# Recognizing a tryptophan and its neighbours on an archaeal RNA-binding protein

A tryptophan on a β-strand marks this site, offering a broad aromatic face amid lysine-bearing loops and a helix with acidic side chains. The target is an RNA-binding protein from Methanomicrobiales, possibly a single domain of it, and the binder is an antibody Fv. All structures and outcomes here are computed, and none has been checked by experiment.

Target sequence: MEKKKKMSDTAYHELKPTIWIGKHGVTDTIIDEIRLQVKTRDAIKIKWLSSIEINPQSIVKDSGTTLLQIRGRTMVIKKKENK

Starting Fv: VH: QVQLQESGPGLVAPSQSLSITCTVSGFSLTRSSVNWVRQPPGKGLEWLGMIYSDGDTDYNSALKSRLSISKDNSKSQVFLKMNSLHTDDTARYYCARQRFRSFDYWGQGTTVTVSS VL: DIVLTQSPASLSASVGETVTITCRASGNLDDVIAWYQQKQGKSPQLLVYYADFLADGVPSRFSGSGSGTQYSLKINSLQPDDFGSYYCQHAFDTSTFGGGTKLEIK

Numbering is sequential along each chain. Binder residues are marked VH or VL; unmarked residues belong to the target. In the starting model, VH faces the helix around T29 and E33 and the loop bearing K23 and H24, VL reaches K16, T18 and R41, and both chains meet W20. Each candidate is built on, and compared with, the best design so far, called the reference.

## 1. VH D54S + VL F92L

VH D54, in CDR-H2, only grazes H24, while VL F92, in CDR-L3, lies against W20, G22 and L49. The candidate ranks better and becomes the reference.

VH S54 makes no lasting contact, and VL L92 keeps only W20. The contacts do not explain the gain, but a full aromatic ring appears unnecessary at VL 92.

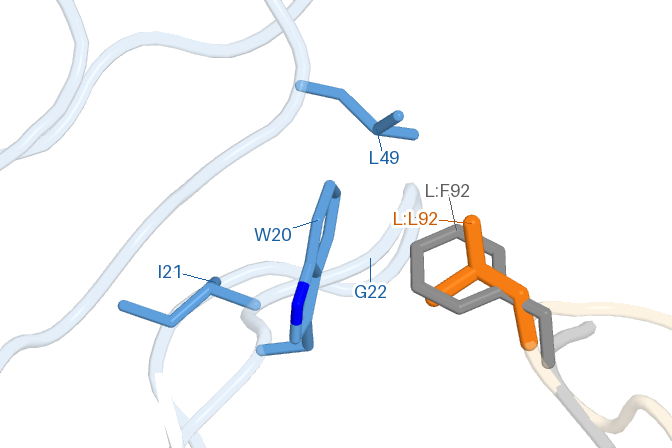
VL F92L beside target W20, G22 and L49, with the old side chain gray, the new one orange and target residues blue. Here and below, any dashes link polar atoms that lie close in one sampled model; the text counts only contacts that most of the models share.

## 2. VH S33D + VH R99L + VL F53T

VH S33 has no steady partner, VH R99 rests on L36, and VL F53 covers T18 and R41. Predicted affinity rises, and all three substitutions are carried forward.

VH D33 hydrogen-bonds to T29, and VH L99 touches E33 and L36. VL T53 merely brushes R41, and VH R31 loses its bond to the D28 backbone. An acceptor for the threonine and a nonpolar partner for the leucine are plausible benefits, though neither is isolated.

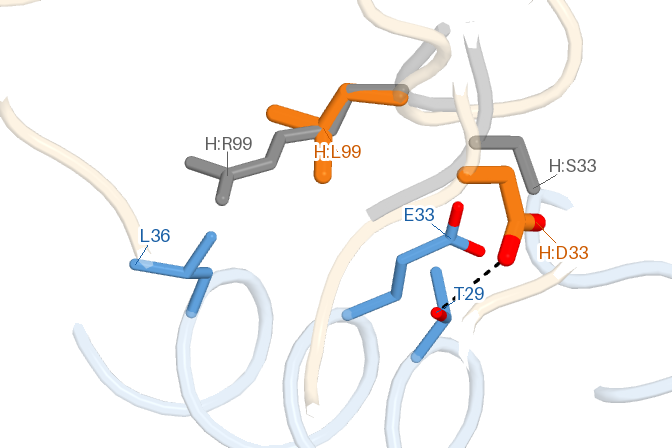
VH R99L and VH S33D beside target T29, E33 and L36.

## 3. VH S53Y + VH D58Y + VH L99Y

In the reference, VH S53 hydrogen-bonds to T29, VH D58 forms a salt bridge with K23 and a hydrogen bond with H24, and VH L99 contacts E33 and L36. This combination scores far below the reference.

The model cannot place the Fv reliably, so new contacts are unknown. The tyrosines may crowd positions suited to smaller side chains, and the charge that paired with K23 is gone.

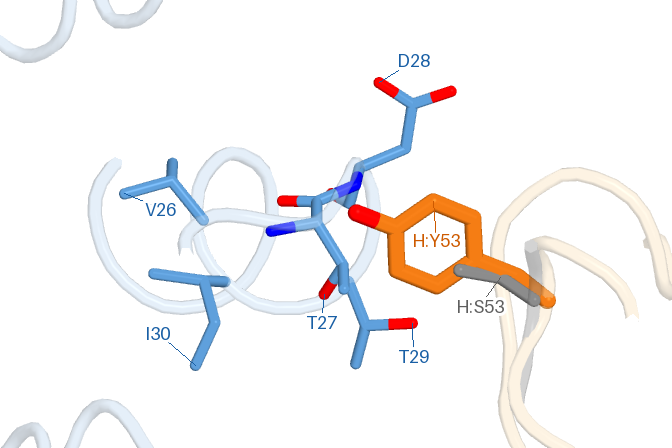
VH S53Y, laid onto the earlier design's pose, near target D28, T29 and I30.

## 4. VH R101L + VL L92D

Both original residues touch W20: VH R101 lies against it and hydrogen-bonds to its backbone, while VL L92 also reaches L49. The pair is predicted to be severely damaging.

No trustworthy binding mode emerges. Leucine lacks arginine's side-chain donors, and aspartate brings charge to a nonpolar patch, so either could be responsible.

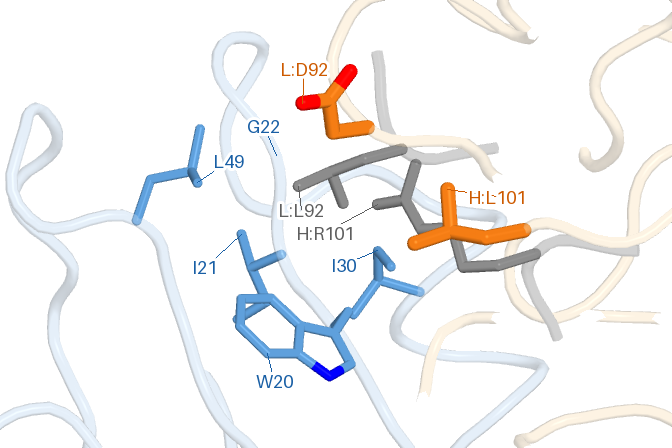
VH R101L and VL L92D, laid onto the earlier design's pose, near target W20, I21 and L49.

## 5. VH D33S + VL D31G + VL I33V

VH D33 bonds to T29, VL D31 pairs with K16, and VL I33 has no regular contact with the target. The candidate ranks worse.

None of the replacements holds a steady contact. Giving up a hydrogen bond and a salt bridge with nothing in return probably explains the decline.

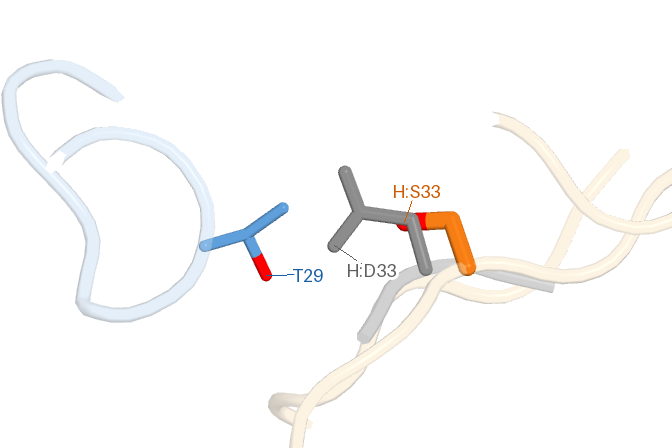
VH D33S beside target T29.

## 6. VL D31Y + VL I33V + VL Y50S

VL D31 forms its salt bridge with K16, and VL I33 remains outside the interface. VL Y50 lies over T18 and W20 and hydrogen-bonds to the T18 backbone. Scoring above the reference, this candidate replaces it.

VL Y31 settles against K16 and P17, VL S50 only skims T18 and W20, and VL V33 makes no contact. VL D30 trades packing against W20 for a backbone hydrogen bond to it and contact with K47, while VH R31 loses a backbone bond to T29 and VH L99 leaves E33. Aromatic rings suit proline and the hydrocarbon stem of lysine, so the benefit may come from moving bulk from VL 50 to VL 31.

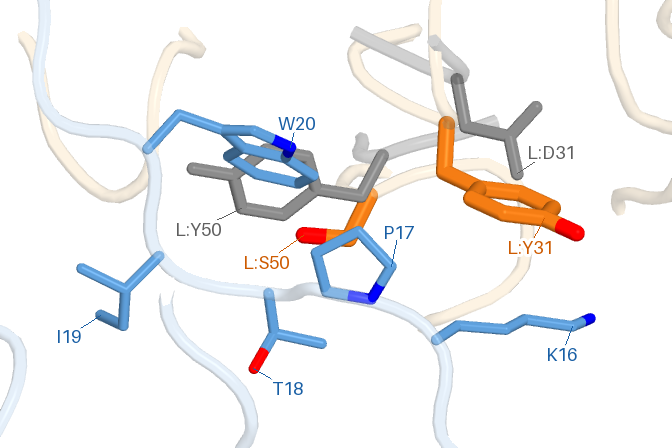
VL Y50S and VL D31Y beside target K16, P17, T18 and W20.

## 7. VH S32H + VL D30Q + VL D93E

VH S32 grazes T29. VL D30 has a salt bridge to K47 and its backbone bond to W20, and VL D93 fits against G22 and K23, bonding to the K23 backbone. Predicted affinity falls sharply.

VH H32 still only brushes T29, and VH D33 loses that residue. VL Q30 keeps the W20 bond but offers K47 a neutral hydrogen bond. VL E93 touches K23 without the backbone bond, suggesting that reach matters there as well as charge.

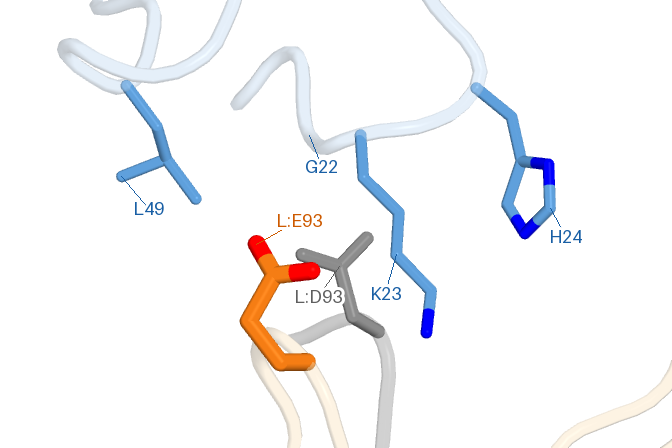
VL D93E beside target G22, K23 and H24.

## 8. VH D33E + VL D30P + VL D93S

These substitutions replace the aspartates that engage T29 (VH D33), W20 and K47 (VL D30), and G22 and K23 (VL D93). The result ranks far worse.

VH E33 preserves the T29 bond. VL P30 touches W20 and K47, but proline has neither a charge nor a backbone NH, and both polar links vanish. VL S93 disengages, and VL V32 loses W20, making the VL changes the likelier cause.

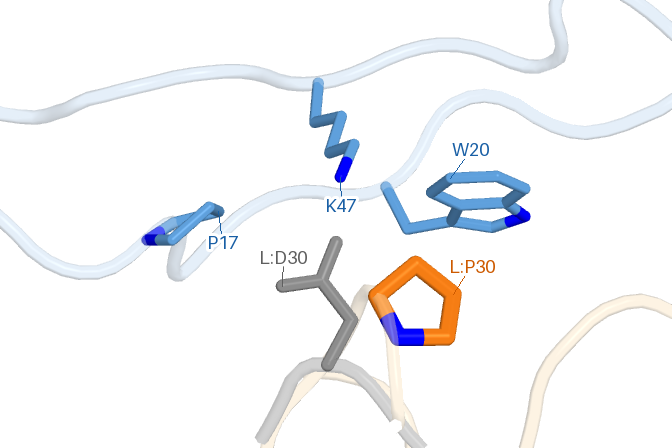
VL D30P beside target P17, W20 and K47.

## 9. VH D33S + VH F100Y + VL Y31G

VH D33 holds T29, and VL Y31 covers K16 and P17. VH F100, in CDR-H3, nestles against E33, L36 and Q37, with a backbone hydrogen bond to E33. Together the substitutions are predicted to be highly damaging.

The complex is too uncertain to read. Two contacting side chains are cut back as the ring on the helix gains a hydroxyl, and these effects cannot be separated.

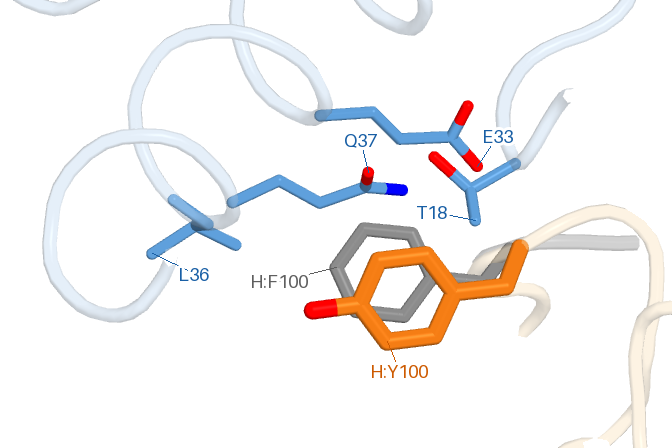
VH F100Y near target E33, L36 and Q37.

## 10. VL Y31D + VL D93Q

VL Y31 rests on K16 and P17, while VL D93 contacts G22 and bonds to the K23 backbone. The candidate scores far below the reference.

VL D31 only grazes K16 and W20, without recovering its earlier salt bridge. VL Q93 loses the backbone bond and just brushes K23 and L49. Weakening the hold on both loops probably outweighs the contacts that VH regains with T29 and E33.

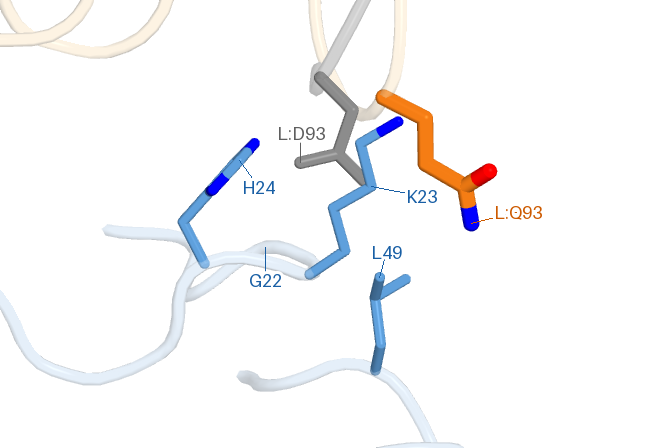
VL D93Q beside target G22, K23 and L49.

## 11. VH R101Y + VL Y31S + VL S50R

VH R101 engages W20 by packing and a hydrogen bond, VL Y31 covers K16 and P17, and VL S50 lightly touches T18 and W20. Predicted affinity falls steeply.

VH Y101 retains both interactions with W20 and adds I19. However, VL S31 has no steady contact, and VL R50, resting on T18, brings positive charge close to R41. Lost packing and repulsion offer the readiest explanation.

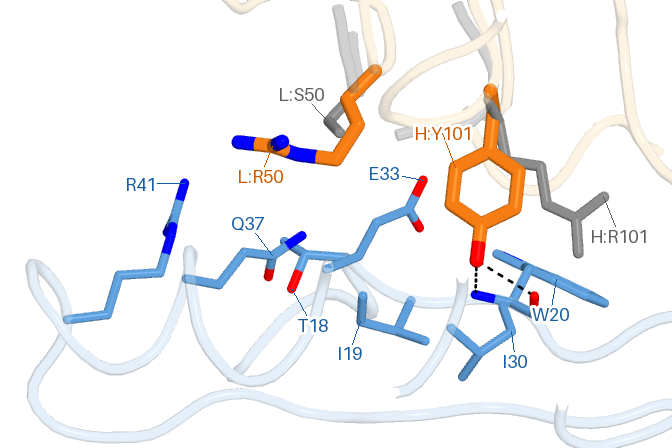
VH R101Y and VL S50R near target T18, I19, W20 and R41.

## 12. VH F100Y + VL V32I + VL S50Y

VH F100 sits against E33, L36 and Q37, VL V32 touches W20, and VL S50 skims T18 and W20. This set ranks far worse.

VH Y100 and VL I32 keep their predecessors' contacts, and VL Y50 adds hydrogen bonds with K16 and T18. Although VH R101 stops packing against W20, other residues gain contact with it, so the contacts do not readily explain the loss. Three enlarged side chains may strain the fit.

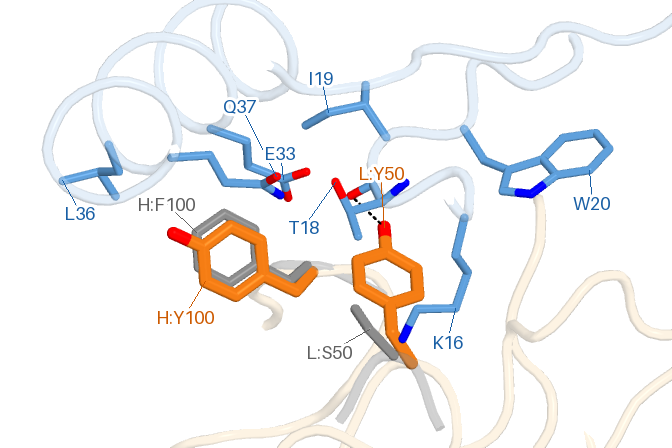
VH F100Y and VL S50Y near target K16, T18, W20, E33 and L36.

## 13. VH Y52L + VH F100Y + VL D30Y

VH Y52 leans on H24, VH F100 lies along the helix, and VL D30 links W20 and K47. The candidate scores below the reference.

VH L52 keeps H24, while VH Y100 exchanges L36 for I19. VL Y30 touches W20 and K47 without the hydrogen bond or salt bridge, and VH R101 also loses its bond to W20. The missing polar links plausibly account for the decline.

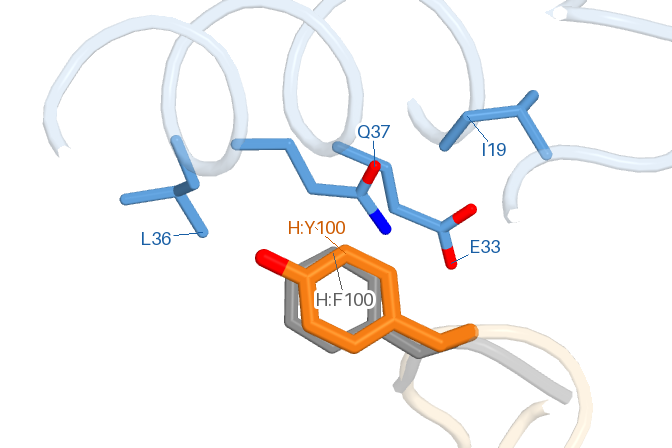
VH F100Y beside target I19, E33, L36 and Q37.

## 14. VH L99R + VH F100Y + VL S50Y

VH L99 and VH F100 share L36, the latter also touching E33 and Q37, and VL S50 makes slight contact with T18 and W20. Predicted affinity falls.

VH R99 reaches E33 and L36, but VH Y100 leaves L36. VL Y50 lies on T18 and bonds to the W20 backbone, while VL D30 loses its own bond to W20. The tyrosines may be disturbing favorable contacts more than supplementing them.

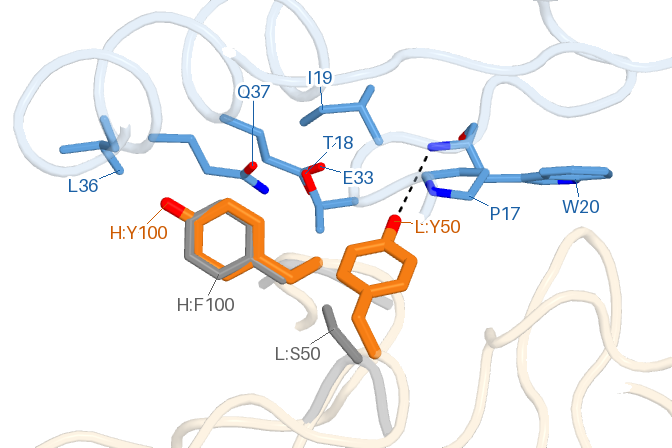
VH F100Y and VL S50Y near target T18, W20, E33 and Q37.

## 15. VH D33N + VH L99R

VH D33 hydrogen-bonds to T29, and VH L99 touches L36. The pair is predicted to be tolerated, ranking level with the reference, which is retained.

VH N33 only brushes T29, while VH R99 keeps L36, presumably through its hydrocarbon stem. Neither this T29 bond nor the leucine seems essential, which tempers the explanation offered for candidate 2.

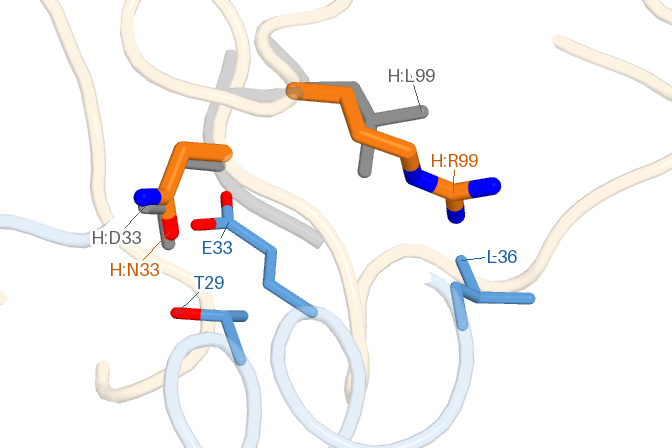
VH L99R and VH D33N beside target T29, E33 and L36.

## 16. VH Y52W + VL Y31R + VL T53Q

VH Y52 contacts H24, VL Y31 covers K16 and P17, and VL T53 hydrogen-bonds to R41 in the reference. Predicted affinity is about unchanged, and the reference stays.

VH W52 adds a hydrogen bond to H24, and VL Q53 keeps R41 while reaching T18. VL R31 lies against K16 despite their like charges. VH R31 and VL Y49 gain hydrogen bonds as VH D33 and VL D30 lose theirs, so gains and losses may cancel.

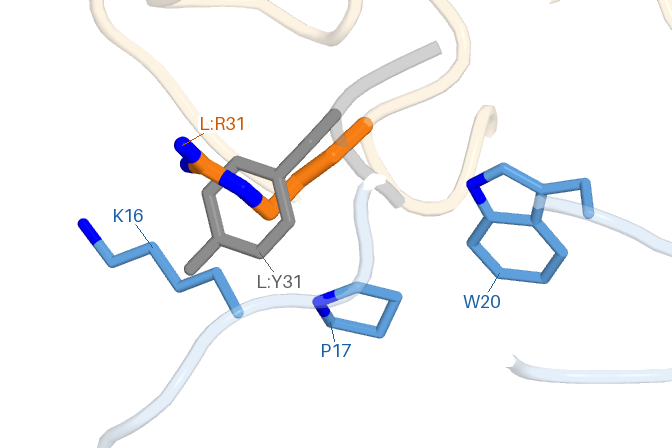
VL Y31R beside target K16, P17 and W20.

## 17. VH F100Y + VL Y31G + VL S50Y

VH F100 contacts E33, L36 and Q37, VL Y31 rests on K16 and P17, and VL S50 grazes T18 and W20. The candidate ranks far worse.

VH Y100 loses L36, and VL G31 has no partner. VL Y50 covers T18 and W20 and bonds to the T18 backbone, but VL D30 gives up its W20 bond and its packing against K47. A ring at VL 50 apparently cannot rescue this combination.

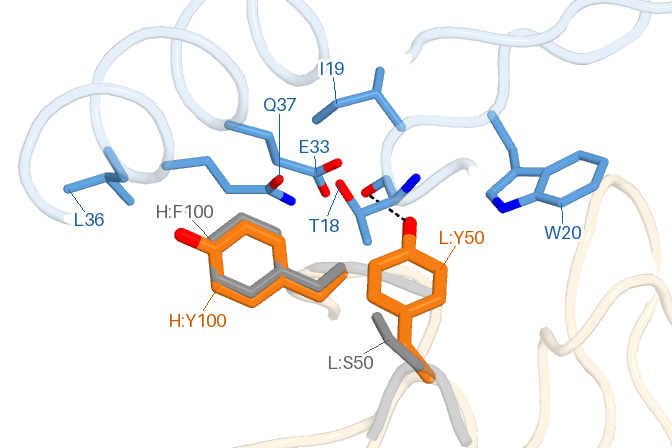
VH F100Y and VL S50Y near target T18, W20, E33 and Q37.

## 18. VH D33E + VL Y31F

VH D33 bonds to T29, and VL Y31 lies against K16 and P17. The candidate scores about the same as the reference and does not replace it.

VH E33 and VL F31 reproduce those contacts. This suggests that VH 33 accepts a longer acid, and that VL 31 contributes through its ring rather than its hydroxyl.

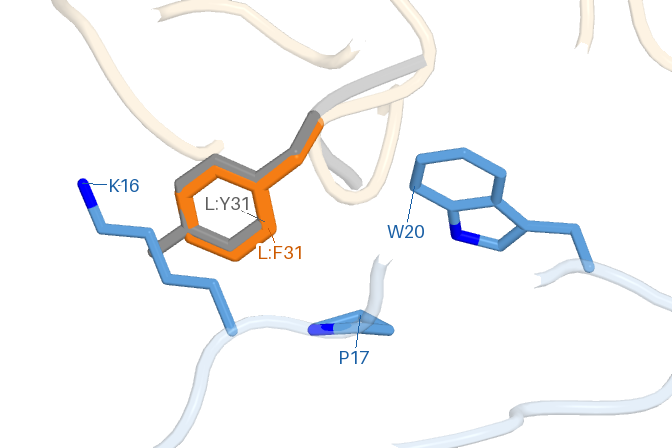
VL Y31F beside target K16, P17 and W20.

## What the target wants from a binder

The best design overall is candidate 6, carrying VH S33D + D54S + R99L and VL D31Y + I33V + Y50S + F53T + F92L. It ranks far better than the start, and its interface is predicted with confidence.

Final Fv: VH: QVQLQESGPGLVAPSQSLSITCTVSGFSLTRSDVNWVRQPPGKGLEWLGMIYSSGDTDYNSALKSRLSISKDNSKSQVFLKMNSLHTDDTARYYCARQLFRSFDYWGQGTTVTVSS VL: DIVLTQSPASLSASVGETVTITCRASGNLDYVVAWYQQKQGKSPQLLVYSADTLADGVPSRFSGSGSGTQYSLKINSLQPDDFGSYYCQHALDTSTFGGGTKLEIK

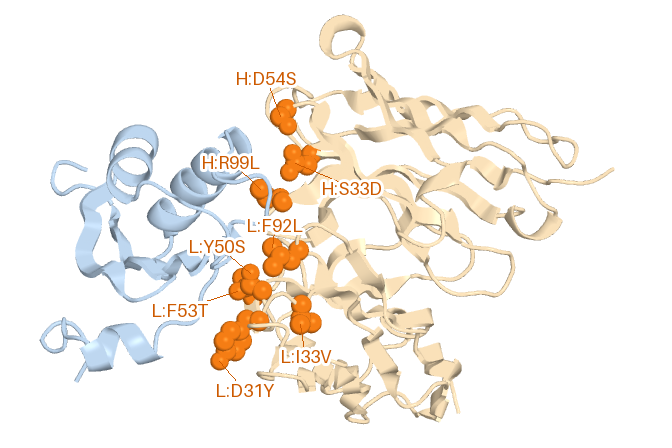
The final complex, with the target pale blue, the binder pale orange and side chains that differ from the start shown as orange spheres.

Because substitutions came in groups, preferences at single positions remain inferences. The predictions favor surrounding W20 with VH R101 and VL V32, and bonding to it through VH R101 and VL D30. They favor short acids by the lysines: VL D30 at K47, VL D93 at the K23 backbone, and VH D58 at K23 and H24. K16 and P17 are best covered by tyrosine or phenylalanine at VL 31, with VL D52 supplying the salt bridge to K16.

On the helix, the models favor VH F100 against E33, L36 and Q37, and retain the salt bridges from VH R31 to D28 and D32. There appears to be more freedom at VH 33 (aspartate, glutamate or asparagine), VH 99 (leucine or arginine), VH 52 (tyrosine or tryptophan) and VL 53 (threonine or glutamine).

The predictions argue against small residues at VL 31, bulk or positive charge at VL 50 once VL Y31 is present, charge at VL 92, and replacing the aspartates at VL 30 and VL 93. Tyrosine at VH 100 is also best avoided: every candidate carrying it ranks worse, although none tests it alone.